Q: What surface of the target does this binder cover? The target is an AprI/Inh family metalloprotease inhibitor from the Pseudomonas chlororaphis group, and the binder is a nanobody.

Target: MTPHTLSCKTATWLLATLTIFYGALTMASSLRLADPSELVGHWQLQQAADPANGCTLDLLQNAALGDGAECLSKWIGEAAVGWFPEPDGIAITGREGSKVIFFSRQKDGLYEARLKSDGLIVLQRAAN

Starting nanobody: EVQLVESGGGLVQAGGSLRLSCVASGIAIGDYAMAWYRQPPGNERDWVATIWGDKTFYADSVKGRFTVSRDNAKNTLYLQMNSLEPEDTATYYCWDSYANIWGQGTLVTVSS

A: It covers the target's loop from Ala48 to Ala52 and nearby strands carrying Gln46, Lys107, Glu112, Leu120 and Val122. Numbering is sequential along each chain, not by an antibody scheme. All structures and binding effects here are predictions from modelled interfaces, not measurements.

Q: Do Y32D and A35L, together in CDR1, compromise binding relative to the starting design?

A: Yes, severely, in the prediction. The binder's Tyr32 only grazes the target's Gln124, while Ala35 rests against its Pro51. The variant finds no reliable pose. Leucine may crowd the proline, but the new charge could also matter.

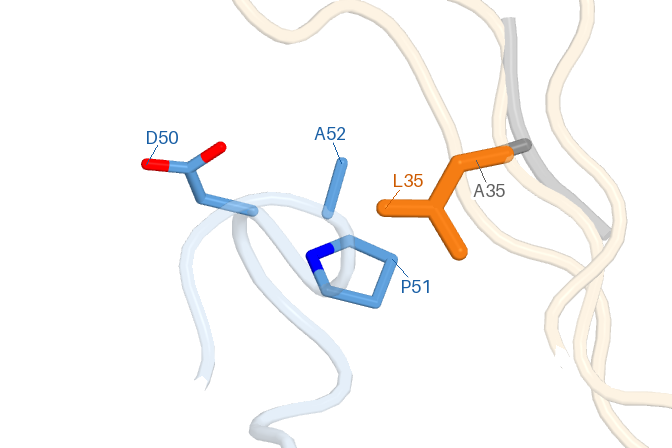
A35L is overlaid on the earlier pose near Asp50, Pro51 and Ala52, with the old side chain gray, the new one orange and target residues blue. The close-ups each come from a single predicted structure, whose polar contacts are dashed; only those that persist from model to model count as bonds in the text.

Q: How does W95M in CDR3 affect recognition of the target?

A: Predicted recognition is essentially the same. Trp95 lies against the target's Pro51 and Ala52. Methionine keeps only Ala52, and the binder's Thr50 also loses Pro51. A flexible hydrophobic chain apparently suffices, though the working design, the best so far, keeps tryptophan.

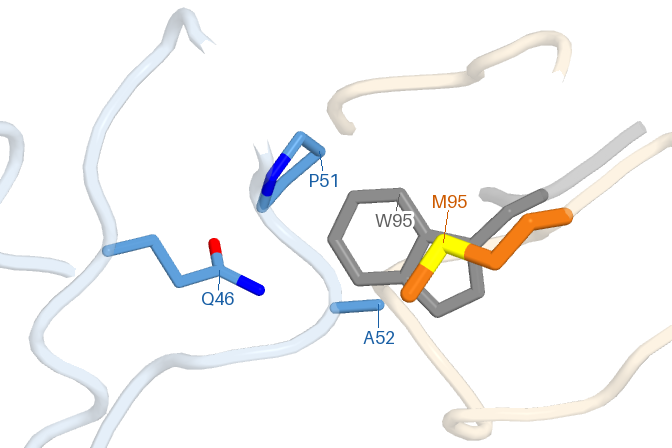
W95M is shown with the target's Gln46, Pro51 and Ala52.

Q: If the CDR2 variant T50L were built, would it beat the working design?

A: Probably not; it is predicted to fall far short. Thr50 hydrogen-bonds to the backbone of the target's Ala48 and touches Pro51. Leucine has no hydroxyl and needs more room, either of which could explain why no dependable pose emerges.

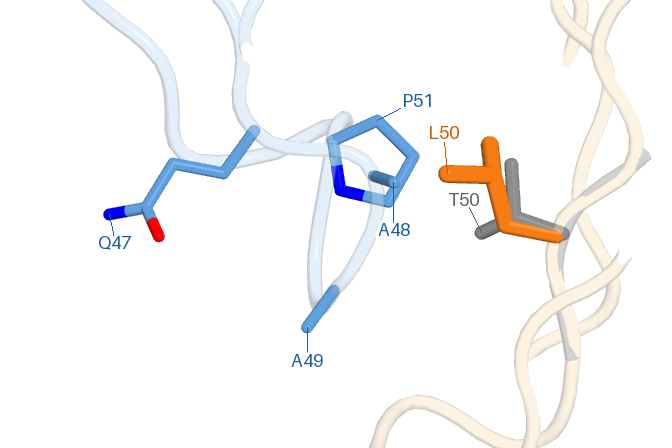
T50L is overlaid on the earlier pose near the target's Ala48 and Pro51.

Q: After T50M and F57S, both in CDR2, how well does the nanobody bind?

A: Probably far less well, with no settled pose. Methionine cannot reproduce threonine's hydroxyl bond, and serine removes the ring that meets the target's Ala48 and Leu120. Their effects cannot be separated here.

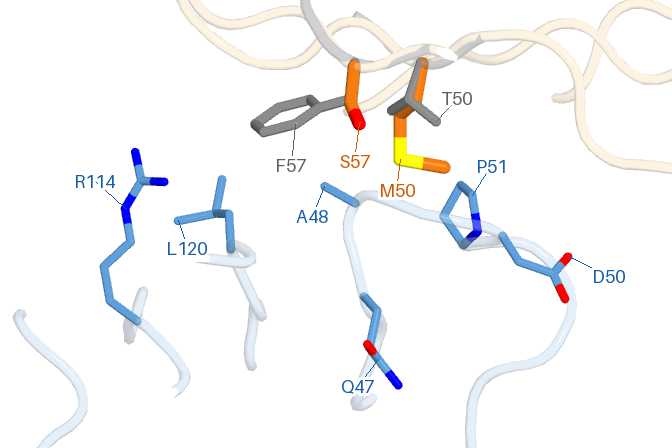
T50M and F57S are overlaid on the earlier pose near the target's Ala48, Pro51 and Leu120.

Q: Can K55I in CDR2 with S97H in CDR3 out-bind the working design?

A: No, the pair is predicted to fall short. Where Ser97 skims the target's Gln46, histidine hydrogen-bonds to Gln46 and Gln124. But isoleucine gives up Lys55's salt bridge to the target's Glu112, and the binder's Asp31 loses its bridge to Lys107. The lost charge pairs may outweigh the new bonds.

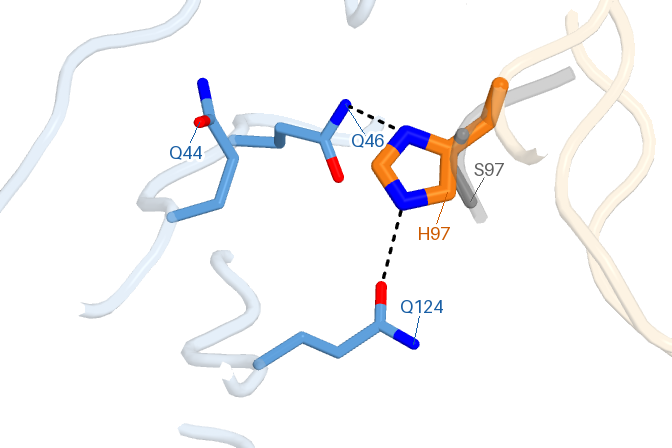
S97H is shown with the target's Gln44, Gln46 and Gln124.

Q: Does combining Y32L with A35L compromise binding?

A: Yes, heavily, by the prediction, and the pose is uncertain. Position 32 stays uncharged this time, so suspicion shifts toward the shared Leu35, which may not fit where alanine meets the target's Pro51.

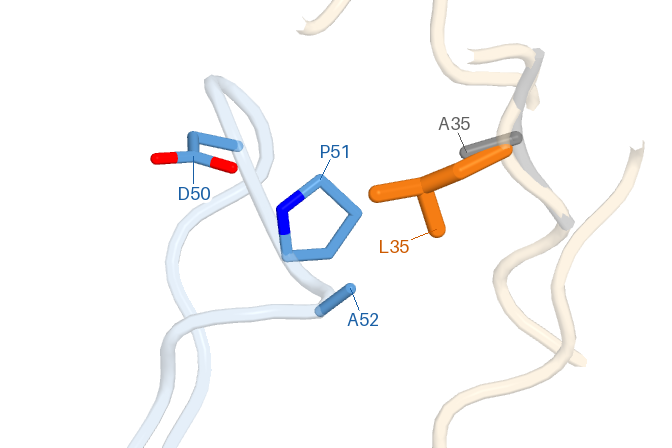
A35L is overlaid on the earlier pose beside the target's Asp50, Pro51 and Ala52.

Q: What happens to recognition with A35K and, in CDR3, Y98F?

A: Predicted recognition suffers greatly, with no trustworthy pose. Tyr98 touches the target's Ala127, and phenylalanine removes only its hydroxyl. A long, charged lysine against the target's Pro51 seems the likelier problem, though it isn't tested alone.

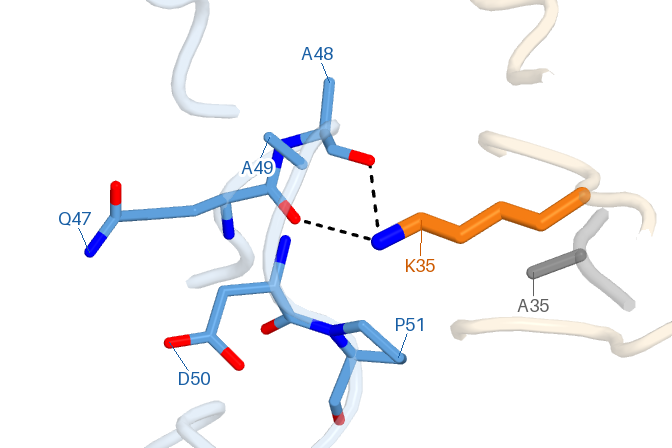
A35K is shown with the target's residues Gln47 through Pro51.

Q: Would a W95I variant beat the working design?

A: Probably not; it is predicted to bind less well. Like methionine, isoleucine keeps the target's Ala52 and loses Pro51, as does the binder's Thr50. Here, though, the binder's Asp31 also loses its salt bridge and Trp52 leaves the target's Gln46, while Ser97 and Tyr98 gain contacts with Gln46 and Gln124 respectively. The branched side chain may shift how the nanobody sits.

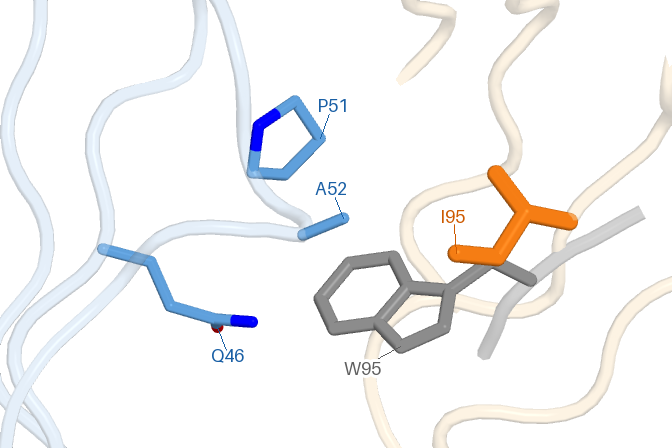
W95I is shown with the target's Gln46, Pro51 and Ala52.

Q: How well does it bind after T50F and S97L?

A: Probably much less well, and no convincing pose appears. Both substitutions replace a small hydroxyl side chain with a larger hydrophobic one, the first at the target's Ala48 backbone and the second beside its polar Gln46. Either could be responsible.

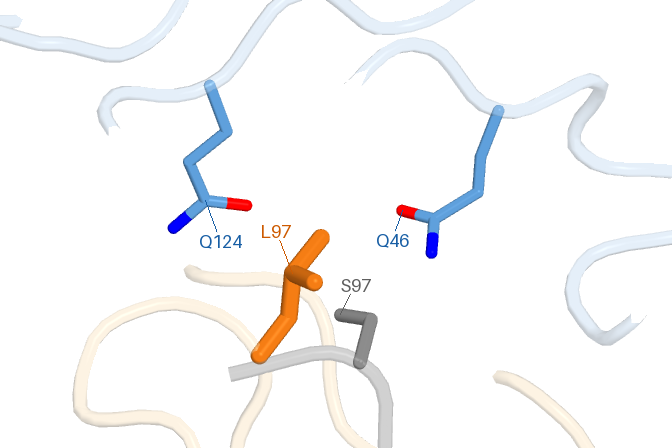
S97L is shown with the target's Gln46 and Gln124.

Q: Can T50F alone out-bind the working design?

A: No, it is predicted to fall far short, again without a reliable pose. So this substitution is enough by itself. Like leucine and methionine, phenylalanine adds bulk and cannot make threonine's bond to the target's Ala48.

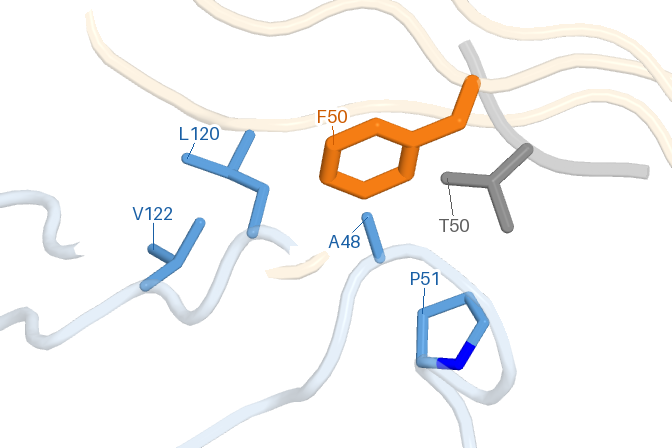
T50F is shown with the target's Ala48, Pro51, Leu120 and Val122.

Q: Do W95D and Y98R, both in CDR3, compromise binding?

A: Yes, the predicted loss is large and the pose unresolved. Aspartate puts a charge where tryptophan covers the target's nonpolar Pro51 and Ala52, and arginine replaces the ring against its Ala127. Burying the aspartate could be costly.

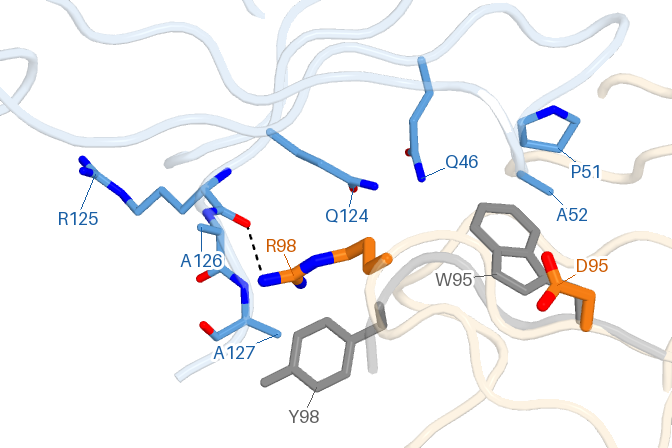
W95D and Y98R are shown with target residues including Pro51, Ala52 and Ala127.

Q: What is the effect on recognition of W52A in CDR2 with S97I?

A: It suffers badly in the model, which yields no firm pose. The binder's Trp52 spans the target's Gln46, Ala48 and Val122, and alanine would probably leave a hollow there. Ile97 may contribute too.

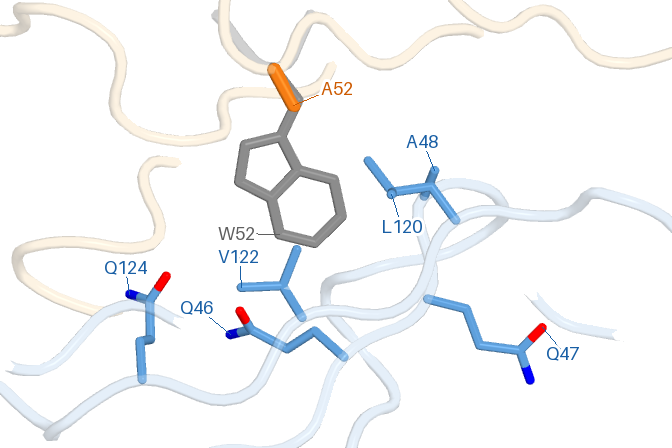
W52A is overlaid on the earlier pose near the target's Gln46, Ala48 and Val122.

Q: Would Y98R by itself beat the working design?

A: Probably not; they are predicted to be even, so tyrosine stays. Arginine hardly reaches the target's Ala127, suggesting that this contact matters little. It also points to Asp95 as the main trouble in the earlier pair.

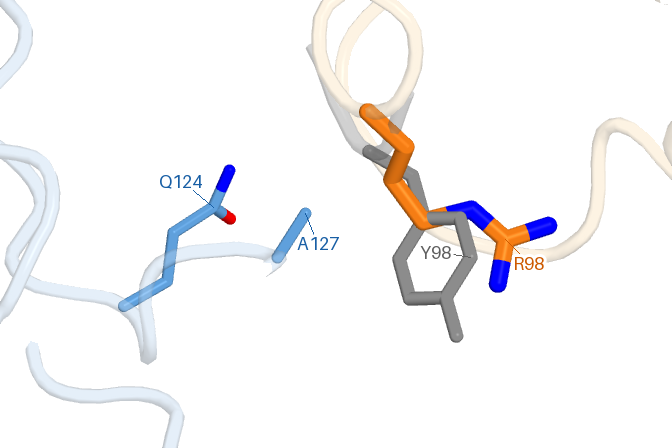
Y98R is shown with the target's Gln124 and Ala127.

Q: And how well does it bind after Y32F and A35D?

A: Probably far less well, with no credible pose. Phenylalanine is a mild change near the target's Gln124, whereas aspartate brings charge against Pro51, close to the target's own Asp50. Every replacement of Ala35 has fared this way, though always with a second substitution.

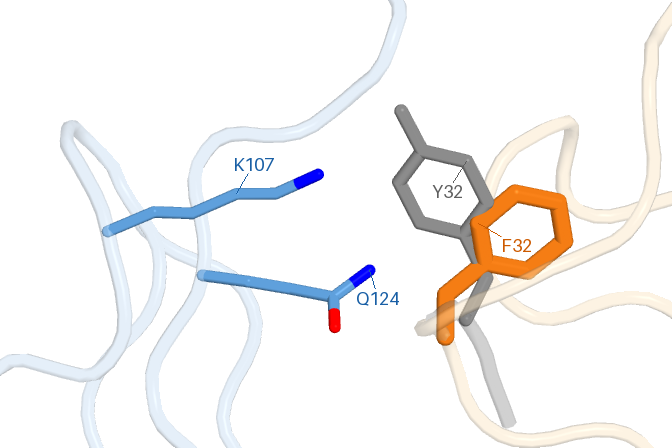
Y32F is overlaid on the earlier pose near the target's Lys107 and Gln124.

Q: Can the F57V variant out-bind the working design?

A: Yes, it is predicted to, and it becomes the working design. Valine keeps the target's Ala48 but releases Leu120. The binder's Trp52 leaves Gln46 and hydrogen-bonds to the target's Glu112, Lys55 nestles against that same glutamate, and the backbone of Ala33 bonds to the target's Gln124. The smaller side chain may let its neighbours settle more closely.

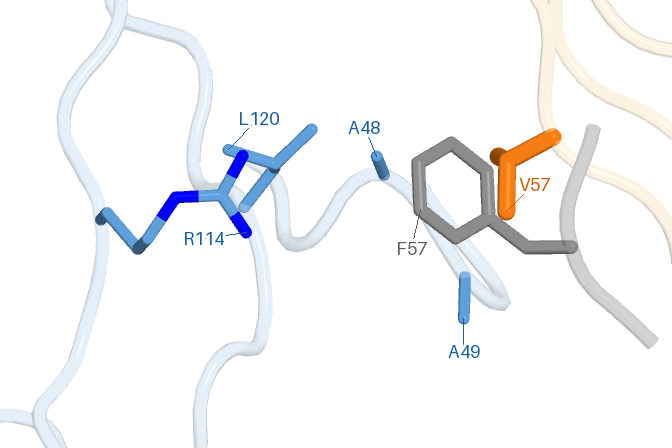
F57V is shown with the target's Ala48, Ala49, Arg114 and Leu120.

Q: Does adding D31L in CDR1 and G53H in CDR2 compromise binding?

A: Yes, predicted binding weakens. Histidine contacts the target's Gln106 and Leu110, where glycine only brushes Leu110. But leucine cannot form Asp31's salt bridge with the target's Lys107, and the binder's Trp47 slips off Pro51. The missing charge pair is a plausible cause.

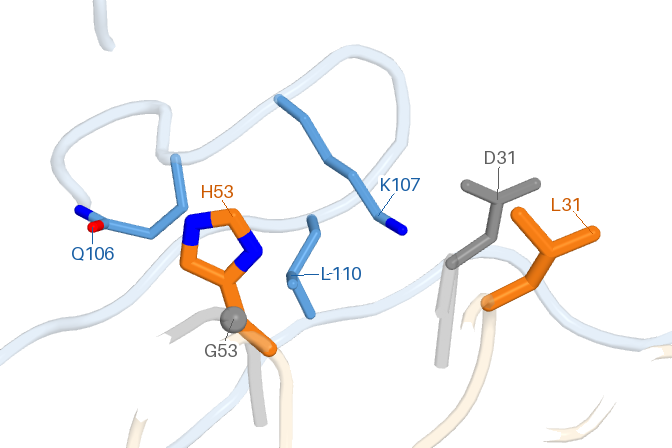
G53H and D31L are shown with the target's Gln106, Lys107 and Leu110.

Q: How do Y32L and G53N affect recognition?

A: It looks essentially unchanged in the prediction, so neither is kept. Leu32 grazes the target's Gln124 as tyrosine does. Asn53 meets its Leu110, and the binder's Asp31 gains contact with Lys107, without evident benefit. Tolerance of Leu32 here further implicates Leu35 in the earlier pairing.

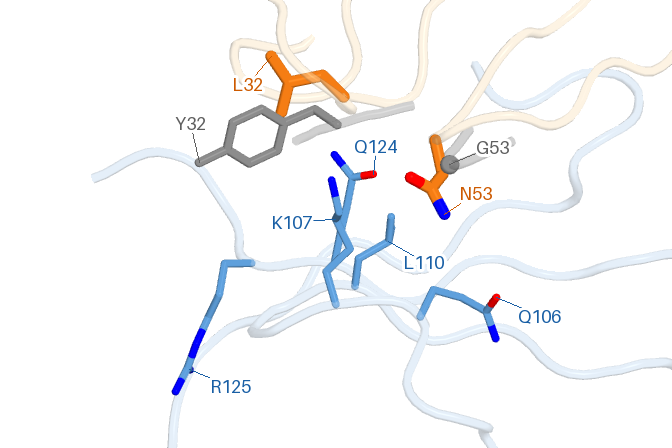
G53N and Y32L are shown with target residues including Lys107, Leu110 and Gln124.

Q: Would a variant with W52F and Y98F beat the working design?

A: Most likely, yes, and both carry forward. Phe52 keeps tryptophan's current contacts with the target's Ala48, Leu120 and Val122, and lies against Glu112 instead of hydrogen-bonding to it. Phe98 still touches the target's Ala127, while the binder's Trp47 loses Pro51. These contacts don't clearly explain the predicted gain, and neither substitution can be credited alone.

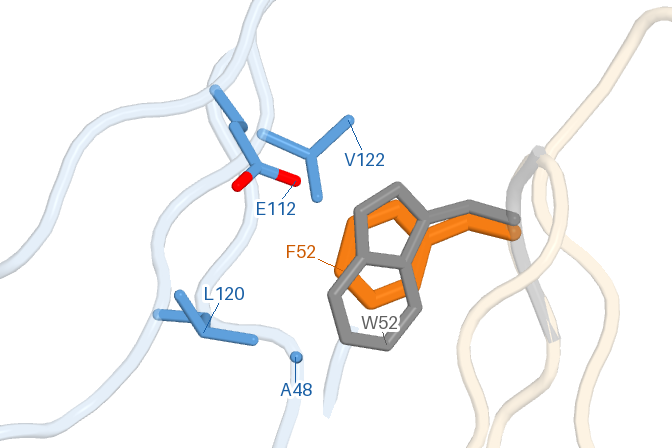
W52F is shown with the target's Ala48, Glu112, Leu120 and Val122.

Q: After A33P in CDR1 and N100K in CDR3, how well does it bind?

A: Probably better than before, so both are kept. Pro33 gives up alanine's backbone bond to the target's Gln124 and lightly touches Gln46, Leu110, Val122 and Gln124. Lys100 reaches the target's Gln44, whereas asparagine only skims Ala52. The binder's Tyr32 settles onto Leu110 and Gln124, and Asp31 gains contact with Lys107 as Gly30 loses its backbone bond to it. Proline may steady the loop, but lysine's reach could equally explain the gain.

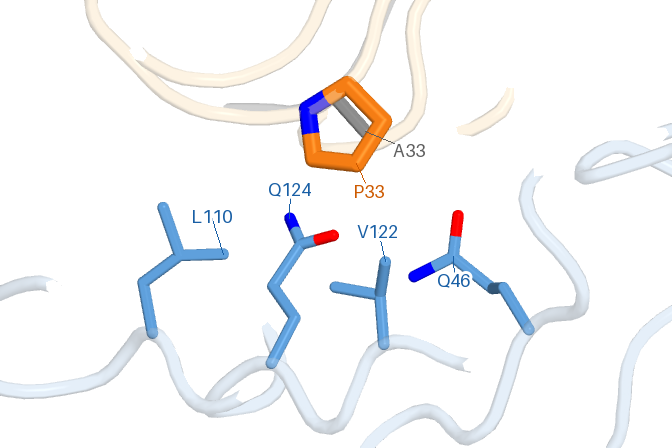
A33P is shown with the target's Gln46, Leu110, Val122 and Gln124.

Q: Which design is best overall?

A: The one carrying A33P, W52F, F57V, Y98F and N100K. It is predicted to bind far better than the start, with a confidently modelled interface.

Final nanobody: EVQLVESGGGLVQAGGSLRLSCVASGIAIGDYPMAWYRQPPGNERDWVATIFGDKTVYADSVKGRFTVSRDNAKNTLYLQMNSLEPEDTATYYCWDSFAKIWGQGTLVTVSS

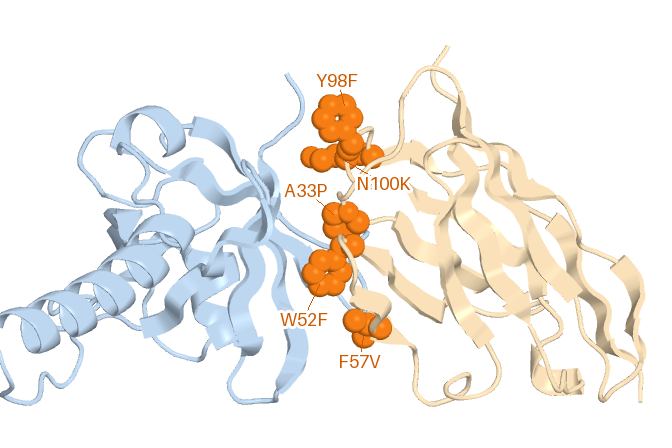
The final complex shows the target in pale blue, the binder in pale orange and side chains that differ from the start as orange spheres.

Q: What does this target want from a binder?

A: The predictions favor a close fit around its Ala48 to Ala52 loop. On the binder, that means a small Ala35, Thr50 with its hydroxyl, and tryptophan or methionine at 95. Framework residues Tyr37, Trp47 and Trp102 also hold this loop, with Tyr37 hydrogen-bonding to the target's Asp50, though none is varied.

Over the target's Leu120 and Val122, they favor an aromatic ring at binder position 52, with valine preferred to phenylalanine at 57. They also favor keeping the binder's Asp31 paired with Lys107 and its Lys55 with Glu112. Pro33 and Lys100 are supported as a pair, while positions 32 and 98 look more forgiving.

They argue against bulk or charge at 35, large hydrophobic residues at 50, isoleucine or aspartate at 95, and trading salt bridges for extra contacts elsewhere.